The starting design is an antibody Fv modelled against a cupin domain-containing protein from the Patescibacteria group, where it rests mainly on a cluster of acid-rich loops. Everything said here about structures and binding comes from computed predictions, with nothing measured.

Target sequence: MDILNITKEKGEKFKILAGTDRSQIGVMTIGPGEDSGPKEVHDGDQVIYVIEGEADVEFEGEHAALHEGEALIIPAGADHSIKNNGIETLFFLTFYAPPAY

Starting design: VH: EVQLVESGGALVQPGRSLRLSCAASGFTISDHDMHWVRQAPGKGLEWVSGIYGLTGNGGYADSVKGRFTISRDNAKNSLYLQVNSLRAEDTALYYCVKMELEKVKGNILKKGFAYWGQGTLVTVSS VL: DIVMTQFPLSLPVTPGEPASISCRSSQSLFFFLTGNYLDWYLQKPGQSPQLLIYLASNRASGVPDRFSGSGSGTDFTLKISRVEAEDVGVYYCMQIYRGYTFGQGTRLEIK

Modelled complex:
């Protein structure tokens, strides 16, 4: 059993912290005006939990603003992207079931 | 075998409407992202609209947003593009296009617009 | 929005010689986990476009190995090692990083 210190992992754009054959946990740190990467599709669900800042999550033409302490499930098969439209650093936990990476 | 057959293109006056159709075979249309790409005579390719497989929601190029509506009929395995308030600059050959997908280690890889119909011509002229 | 620029716009070539087409994007198309989000298409005279290369460097099914793609980030190249008469047409790059944007096209002609 590996205990993760999520807050110490802030800094790199994307970092996978741990995983099994069934789940994968990571973090992303995204600067103002930047995105998490291309619009992409996973074969599993992706859960996002915002630790700091605000996320603009788009999936399949729908938009949601996620604030600190808020979470969203991006279902398998949804074409999605995450962007930081704010002026502060966006830091969020991401969880994939099953692993994406 | 994947096949895409477009229809519904016509010569129309500005301000009129048309409904373009694309009959799909060899795959289930609701399982995939489907797209319309157009090409004005003597010009390059322009992505116009796409429909998302999961939600059925549409995306649009800025040039057609608010005037064009993409939709599908899963029972008929067909894709549609409602083109309203047509302008001269909408004159083009309209292609129905399917994105090729591949599952790779929990990801779904987009392998490009691998399947194109033959196109249906829309001409907007007074 | 991502702007795609191709050069040259016109490319006359002698059969049997190599050809090279460049495509530049206004922002990086690279993601370190999955690669570069850039496709290449060929539209032969009177035909629908056909996919040649996906994700910058992967040949689509049935595409001869004389076609190759390379590059990363903002600068991409399509190469034809030995041009054949059937290669005549207009070549388009397209970004798929966010949305779908074609370059303006490169017309390859036999001189």
């Amino acid at each position: 059993m590996d205990i993760l210190n999520i807050t110490k992992e802030k800094g790199e754009k994307f970092k996978i912290l741990a995983g099994t054959d069934r789940s994968q946990i990571g973090v992303m740190t995204i600067g103002p005006g930047e995105d998490s990467g291309p619009k992409e599709v996973h074969d599993g669900d992706q859960v996002i939990y915002v630790i700091e800042g605000e996320a603009d999550v788009e999936f399949e033409g729908e938009h949601a603003a996620l604030h600190e302490g808020e979470a969203l499930i991006i279902p398998a098969g949804a074409d999605h992207s995450i962007k930081n439209n704010g002026i502060e650093t966006l830091f969020f936990l991401t969880f994939y079931a099953p692993p994406a990476y | 075998e994947v096949q895409l057959v477009e229809s519904g293109g016509a010569l129309v006056q500005p301000g009129r409407s048309l409904r373009l159709s694309c009959a799909a075979s060899g795959f289930t249309i609701s399982d995939h992202d489907m797209h319309w790409v157009r090409q004005a005579p003597g010009k390059g390719l322009e992505w116009v609209s796409g429909i998302y497989g999961l939600t059925g929601n549409g995306g649009y190029a800025d040039s057609v947003k608010g005037r064009f509506t993409i939709s599908r009929d899963n029972a008929k395995n067909s894709l549609y593009l409602q083109v309203n308030s047509l302008r001269a600059e909408d004159t083009a050959l309209y292609y129905c296009v399917k994105m090729e997908l591949e599952k790779v280690k929990g990801n779904i890889l987009k392998k490009g617009f691998a399947y194109w119909g033959q196109g249906t011509l829309v001409t907007v002229s007074s | 929005d991502i702007v795609m620029t191709q050069f040259p716009l016109s490319l006359p070539v002698t059969p049997g010689e190599p050809a090279s087409i460049s495509c530049r994007s206004s922002q990086s198309l690279f993601f370190f986990l999955t690669g570069n989000y850039l496709d290449w298409y060929l539209q032969k005279p009177g035909q629908s476009p056909q996919l040649l290369i996906y994700l910058a460097s992967n040949r689509a099914s049935g595409v001869p190995d004389r076609f190759s793609g390379s590059g990363s980030g903002t600068d991409f190249t399509l190469k034809i090692s030995r041009v054949e008469a059937e290669d005549v047409g207009v070549y388009y790059c397209m970004q798929i990083y966010r949305g779908y944007t074609f370059g303006q096209g490169t017309r390859l002609e036999i001189k």

Binder residues are marked HC (heavy chain) or LC (light chain) and numbered sequentially along each chain; unmarked residues belong to the target. CDR-H2 gathers around Glu60, while CDR-H3 follows Val41 to Asp43 and forms salt bridges with Asp43 and Asp79. The light chain covers Asp35 to Lys39 and reaches Phe14 and Tyr101. This design is the initial parent sequence, and each candidate is made from, and compared with, the best design so far.

The first candidate, HC Tyr52 to Lys with LC Tyr97 to Asp, is predicted to bind far worse. It yields no reliable pose, so explanations must come from the parent sequence. There, HC Tyr52 hydrogen-bonds to Lys39 and lies against Glu60 and Asp79, while LC Tyr97 hydrogen-bonds to Asp35 and covers Gly37 and Pro38. Losing both rings probably removes important packing.

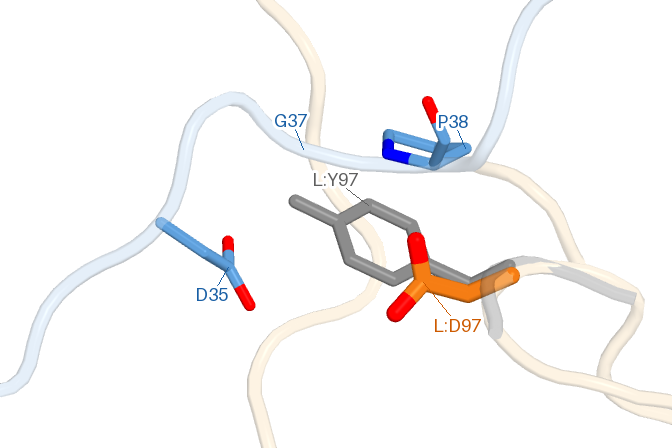
LC Tyr97 to Asp beside Asp35, Gly37 and Pro38, with the old side chain gray, the new one orange and target residues blue. Only one of the repeated predictions is pictured each time, with dashes for its possible hydrogen bonds; the text counts only contacts that most of the models share.

HC Asn107 to His with LC Tyr37 to Phe underperforms in silico. In the parent sequence, HC Asn107 hydrogen-bonds to His42 and the Ala100 backbone, and LC Tyr37 rests on Pro38. The candidate cannot be placed confidently, and either mutation could be responsible.

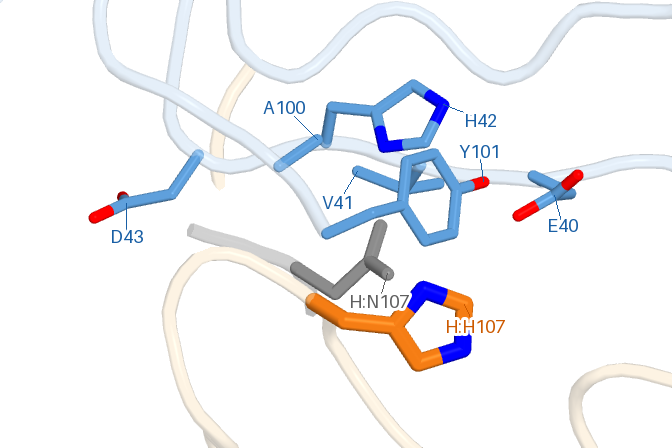
HC Asn107 to His, with Val41, His42, Asp43 and Ala100.

Combining HC Tyr52 to Asn with HC Lys103 to Arg is predicted to be harmful. Arginine keeps the charge that pairs HC Lys103 with Asp43, whereas asparagine cannot match the reach of a tyrosine. The lost ring is thus the likelier cause, although the pose is too uncertain to confirm it.

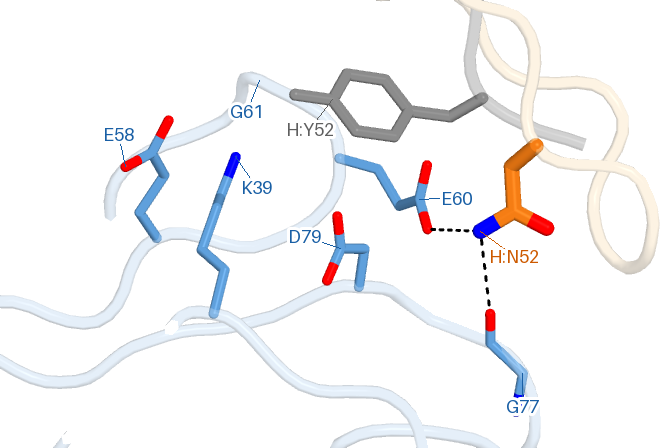
HC Tyr52 to Asn, with Lys39, Glu60 and Asp79.

HC Asp33 to Glu with LC Tyr97 to Glu underperforms by a wide margin and has no dependable pose. HC Asp33 already sits near the like charges of Glu60 and Asp79, which glutamate would not relieve. Replacing LC Tyr97 again trades a packing ring for an acid that may repel Asp35.

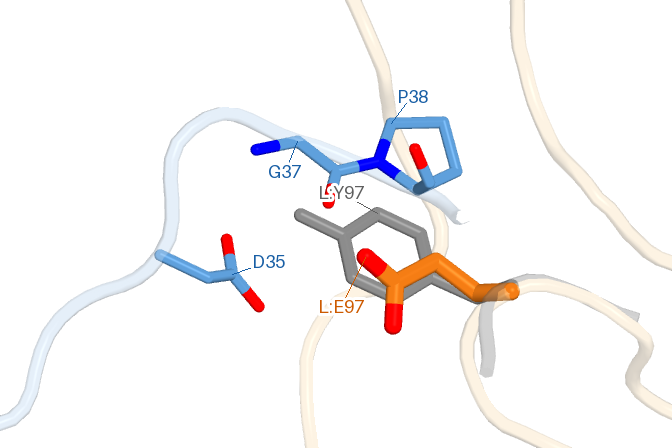
LC Tyr97 to Glu laid onto the parent's pose, with Asp35, Gly37 and Pro38.

With HC Ile108 to Tyr and LC Phe31 to Leu, predicted binding is much worse. HC Ile108 normally fits against Val41, His42 and Asp43, and LC Phe31 lies over Gly37 and Pro38. Both replacements can pack but differ in shape, suggesting a poorer fit, though no trustworthy pose emerges.

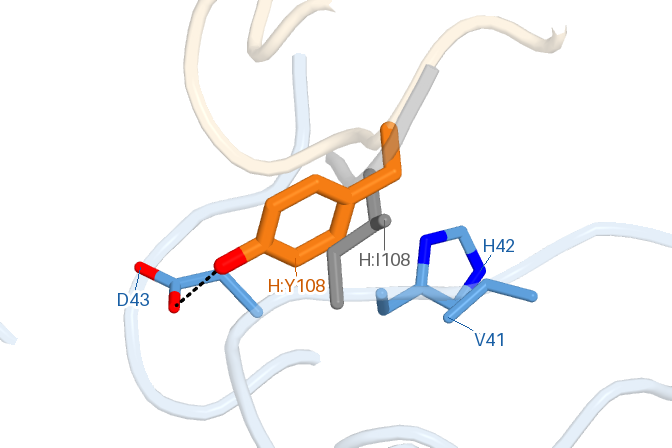
HC Ile108 to Tyr, with Val41, His42 and Asp43.

HC Asn57 to Tyr with LC Thr34 to Asp is predicted to bind worse, and its placement is unresolved. The compact amide of HC Asn57 hydrogen-bonds to Glu62 and the Glu60 backbone, an arrangement tyrosine is unlikely to reproduce. LC Thr34 only grazes Tyr101.

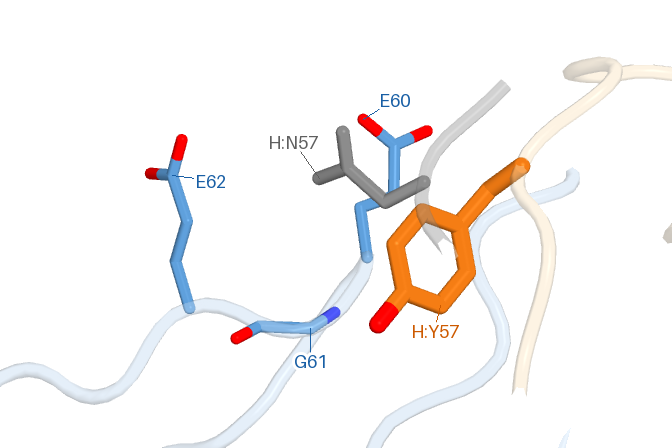
HC Asn57 to Tyr, with Glu60, Gly61 and Glu62.

Pairing HC Ile108 to Asn with LC Tyr37 to Val is predicted to be very harmful. No convincing pose is found, but both mutations plausibly weaken packing: one puts a polar group against Val41, and the other removes the ring from Pro38.

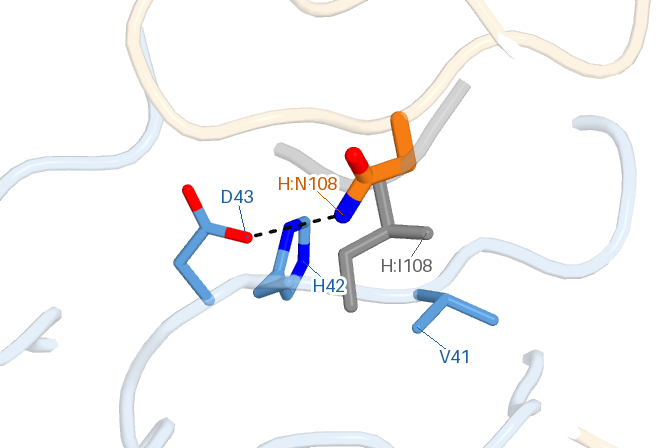
HC Ile108 to Asn, with Val41, His42 and Asp43.

HC Leu54 to Asp with LC Arg98 to Glu is predicted to be harmless, performing about as well as the parent sequence. HC Leu54 gives up its contacts with Glu60, Pro75 and Ala78. LC Arg98 had bridged to Asp35 and hydrogen-bonded to Ser81 and the Gly37 backbone; the glutamate instead pairs with Lys83, uncomfortably near Glu58. HC Asp33 also loses its proximity to the target's acids, so gains may offset losses. Neither mutation is kept.

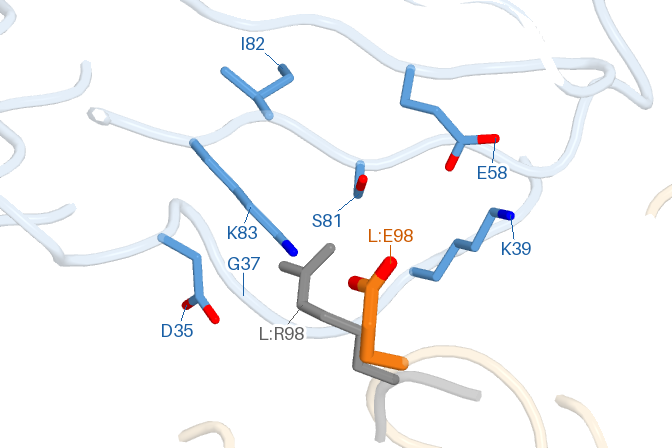
LC Arg98 to Glu, with Asp35, Glu58, Ser81 and Lys83.

HC Tyr52 to His with HC Gly106 to Tyr underperforms severely in silico, leaving the pose uncertain. Histidine may be too short to replace the tyrosine's contacts. HC Gly106 makes a backbone hydrogen bond with Asp43, and a bulky side chain could disturb the loop there.

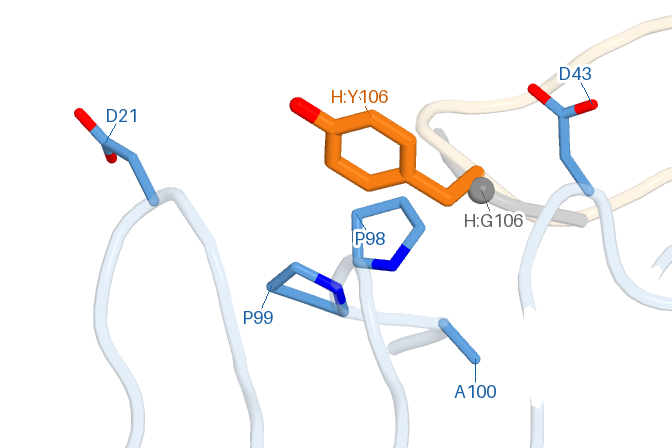
HC Gly106 to Tyr, with Asp43, Pro98, Pro99 and Ala100.

The candidate carrying HC Leu54 to Lys and HC Ile108 to Lys is predicted to bind worse. Although both sites adjoin acids, Glu60 and Asp43 respectively, the added charges produce no reliable pose. Since HC Leu54 could be replaced in an earlier pair without net cost, the lost isoleucine is the stronger suspect.

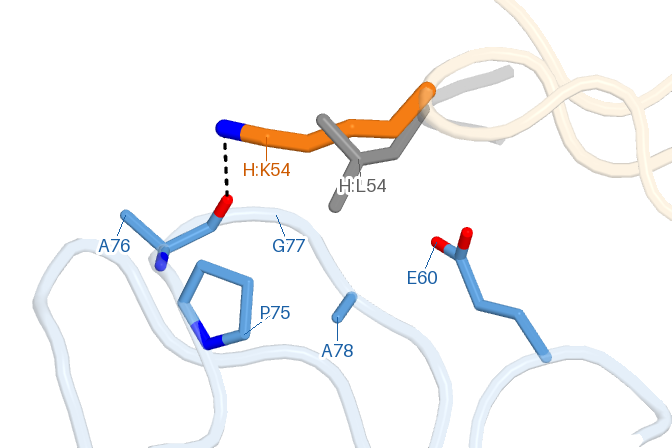
HC Leu54 to Lys, with Glu60, Pro75 and Ala78.

HC Gly53 to Arg with LC Arg98 to Tyr far outperforms the parent sequence in silico. LC Tyr98 abandons the arginine's bonds, including the Asp35 salt bridge, to lie against Lys39 and Glu58 and hydrogen-bond to the latter. A tyrosine can cover the aliphatic stems of charged residues while still offering a polar tip. HC Arg53 only brushes Glu60 and Gly77, but HC Tyr52 gains packing on Lys39 and Gly61. Both mutations enter the parent sequence.

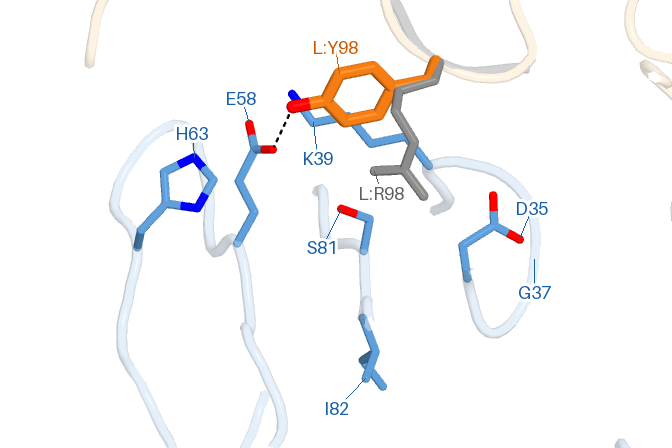
LC Arg98 to Tyr, with Asp35, Lys39, Glu58 and Ser81.

HC Leu109 to Arg with the reversion LC Tyr98 to Arg is predicted to be harmful. The restored arginine forms salt bridges with Asp35 and Glu58, yet HC Tyr52 loses its packing on Lys39, and HC Ile108 on Asp43. This suggests that the ring is worth more than the charge pairs. HC residue 109 has no steady contact in either form, though an indirect effect remains possible.

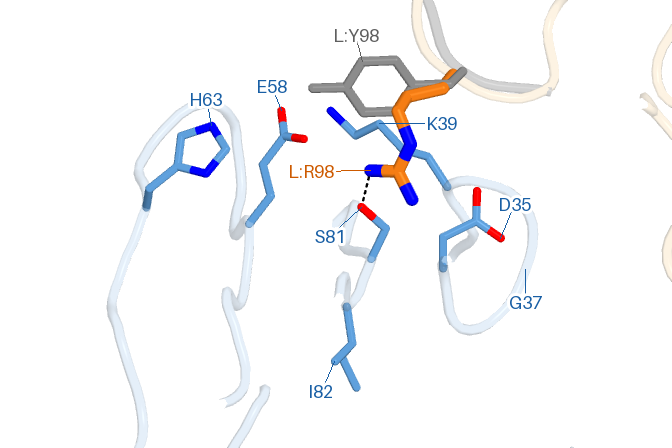
LC Tyr98 to Arg, with Asp35, Lys39, Glu58 and Ser81.

HC His32 to Tyr with HC Ile108 to Ser underperforms in silico. Neither residue at HC position 32 engages the target steadily. The serine keeps the Val41 contacts and replaces packing on Asp43 with a hydrogen bond, which apparently does not make up for its smaller nonpolar surface.

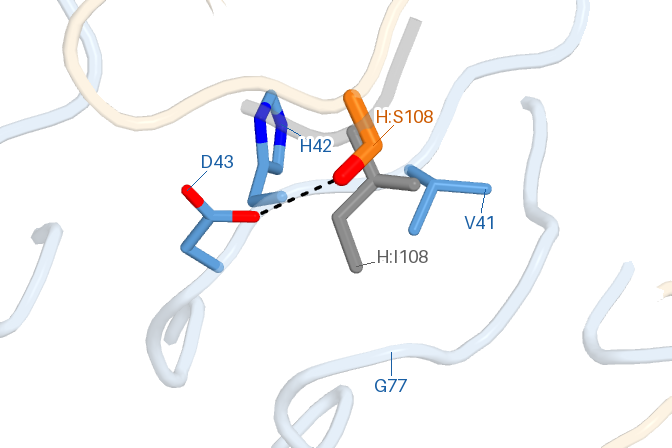
HC Ile108 to Ser, with Val41, His42 and Asp43.

HC Asn107 to His with HC Gly112 to Leu is predicted to bind better. The histidine exchanges the His42 hydrogen bond for one to Asp43, packs against Asp43 and Pro98, and bonds backbone to backbone with Asp43 and Ala100. HC Gly106 releases Asp43 and HC Ile108 leaves Val41, suggesting a rearranged CDR-H3. HC Leu112, like the glycine, makes no lasting contact but may shape the loop. Because the same histidine underperformed alongside LC Tyr37 to Phe, its value may depend on context. Both mutations are carried forward.

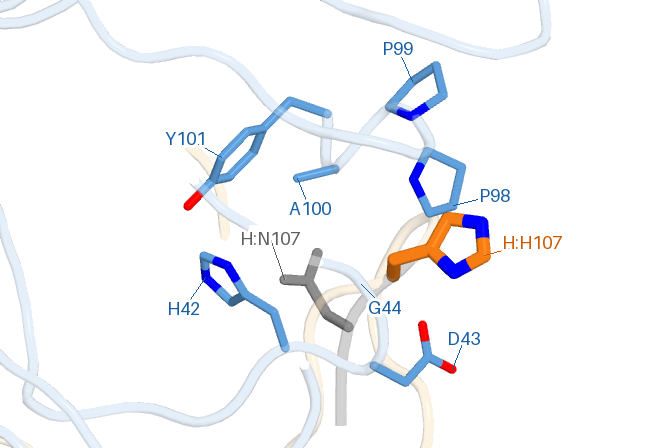
HC Asn107 to His, with His42, Asp43, Pro98 and Ala100.

For LC Tyr37 to Thr with LC Tyr98 to Lys, the prediction is far worse binding. The tyrosines had covered Pro38 and the patch formed by Lys39, Glu58 and Lys83, respectively. Neither replacement holds a steady contact, so the lost aromatic packing probably explains the drop.

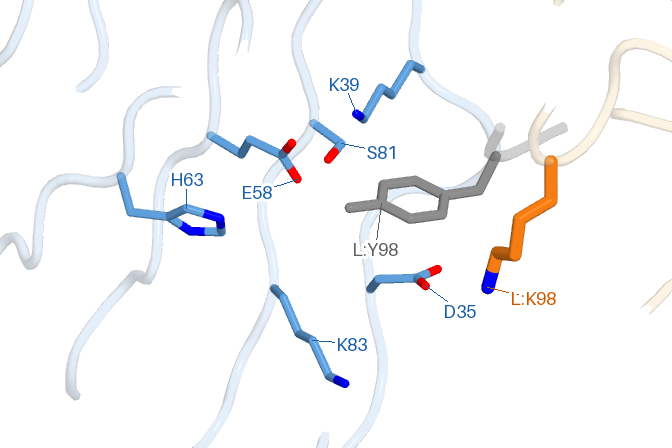
LC Tyr98 to Lys, with Lys39, Glu58 and Lys83.

LC Ile96 to Val with LC Gly99 to Asp is predicted to be helpful. The valine, like the isoleucine, scarcely reaches Lys39, whereas the aspartate forms a salt bridge with it from a previously unengaged position. That bridge is the likeliest explanation, although HC Arg53 also gains a hydrogen bond to the Gly77 backbone. Both mutations are retained.

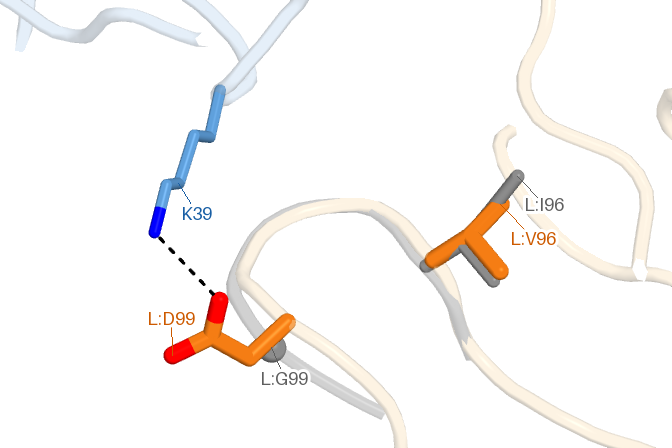
LC Ile96 to Val and LC Gly99 to Asp, with Lys39.

This candidate is the best overall, with a confidently modelled interface and far better predicted binding than the starting design. It carries HC Arg53, HC His107 and HC Leu112 together with LC Val96, LC Tyr98 and LC Asp99.

Final design: VH: EVQLVESGGALVQPGRSLRLSCAASGFTISDHDMHWVRQAPGKGLEWVSGIYRLTGNGGYADSVKGRFTISRDNAKNSLYLQVNSLRAEDTALYYCVKMELEKVKGHILKKLFAYWGQGTLVTVSS VL: DIVMTQFPLSLPVTPGEPASISCRSSQSLFFFLTGNYLDWYLQKPGQSPQLLIYLASNRASGVPDRFSGSGSGTDFTLKISRVEAEDVGVYYCMQVYYDYTFGQGTRLEIK

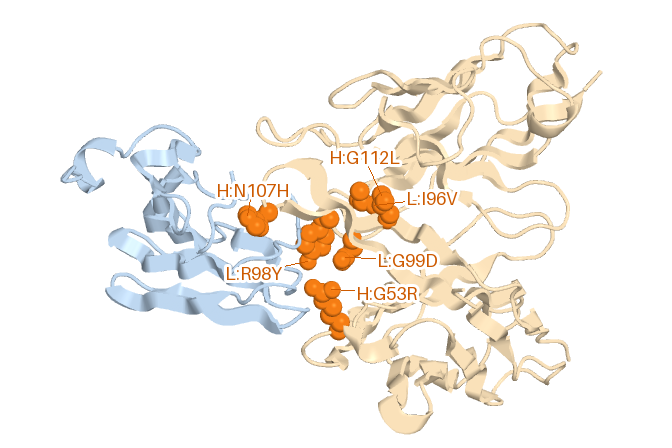
The final complex, with the target pale blue, the binder pale orange and side chains that differ from the start as orange spheres.

The predictions favor aromatic coverage of the loop from Asp35 to Lys39, supplemented by well-placed charges, though paired mutations leave individual contributions uncertain. Tyrosines at HC 52, LC 97 and LC 98 surround Lys39, an acid at LC 99 pairs with it, and rings at LC 31 and LC 37 cover Pro38. Small polar residues at HC 55 and HC 57 suit the region of Glu60 and Glu62. CDR-H3 is best served by His107 in its HC Leu112 context, by nonpolar side chains at HC 108 and HC 109 (the latter packing on Val41 in the final model), and by lysines at HC 103 and HC 111 facing Asp43 and Asp79. The predictions argue against replacing the interface tyrosines or HC Ile108, placing an acid at LC 97, or giving up packing for positive charge simply because the target is acidic.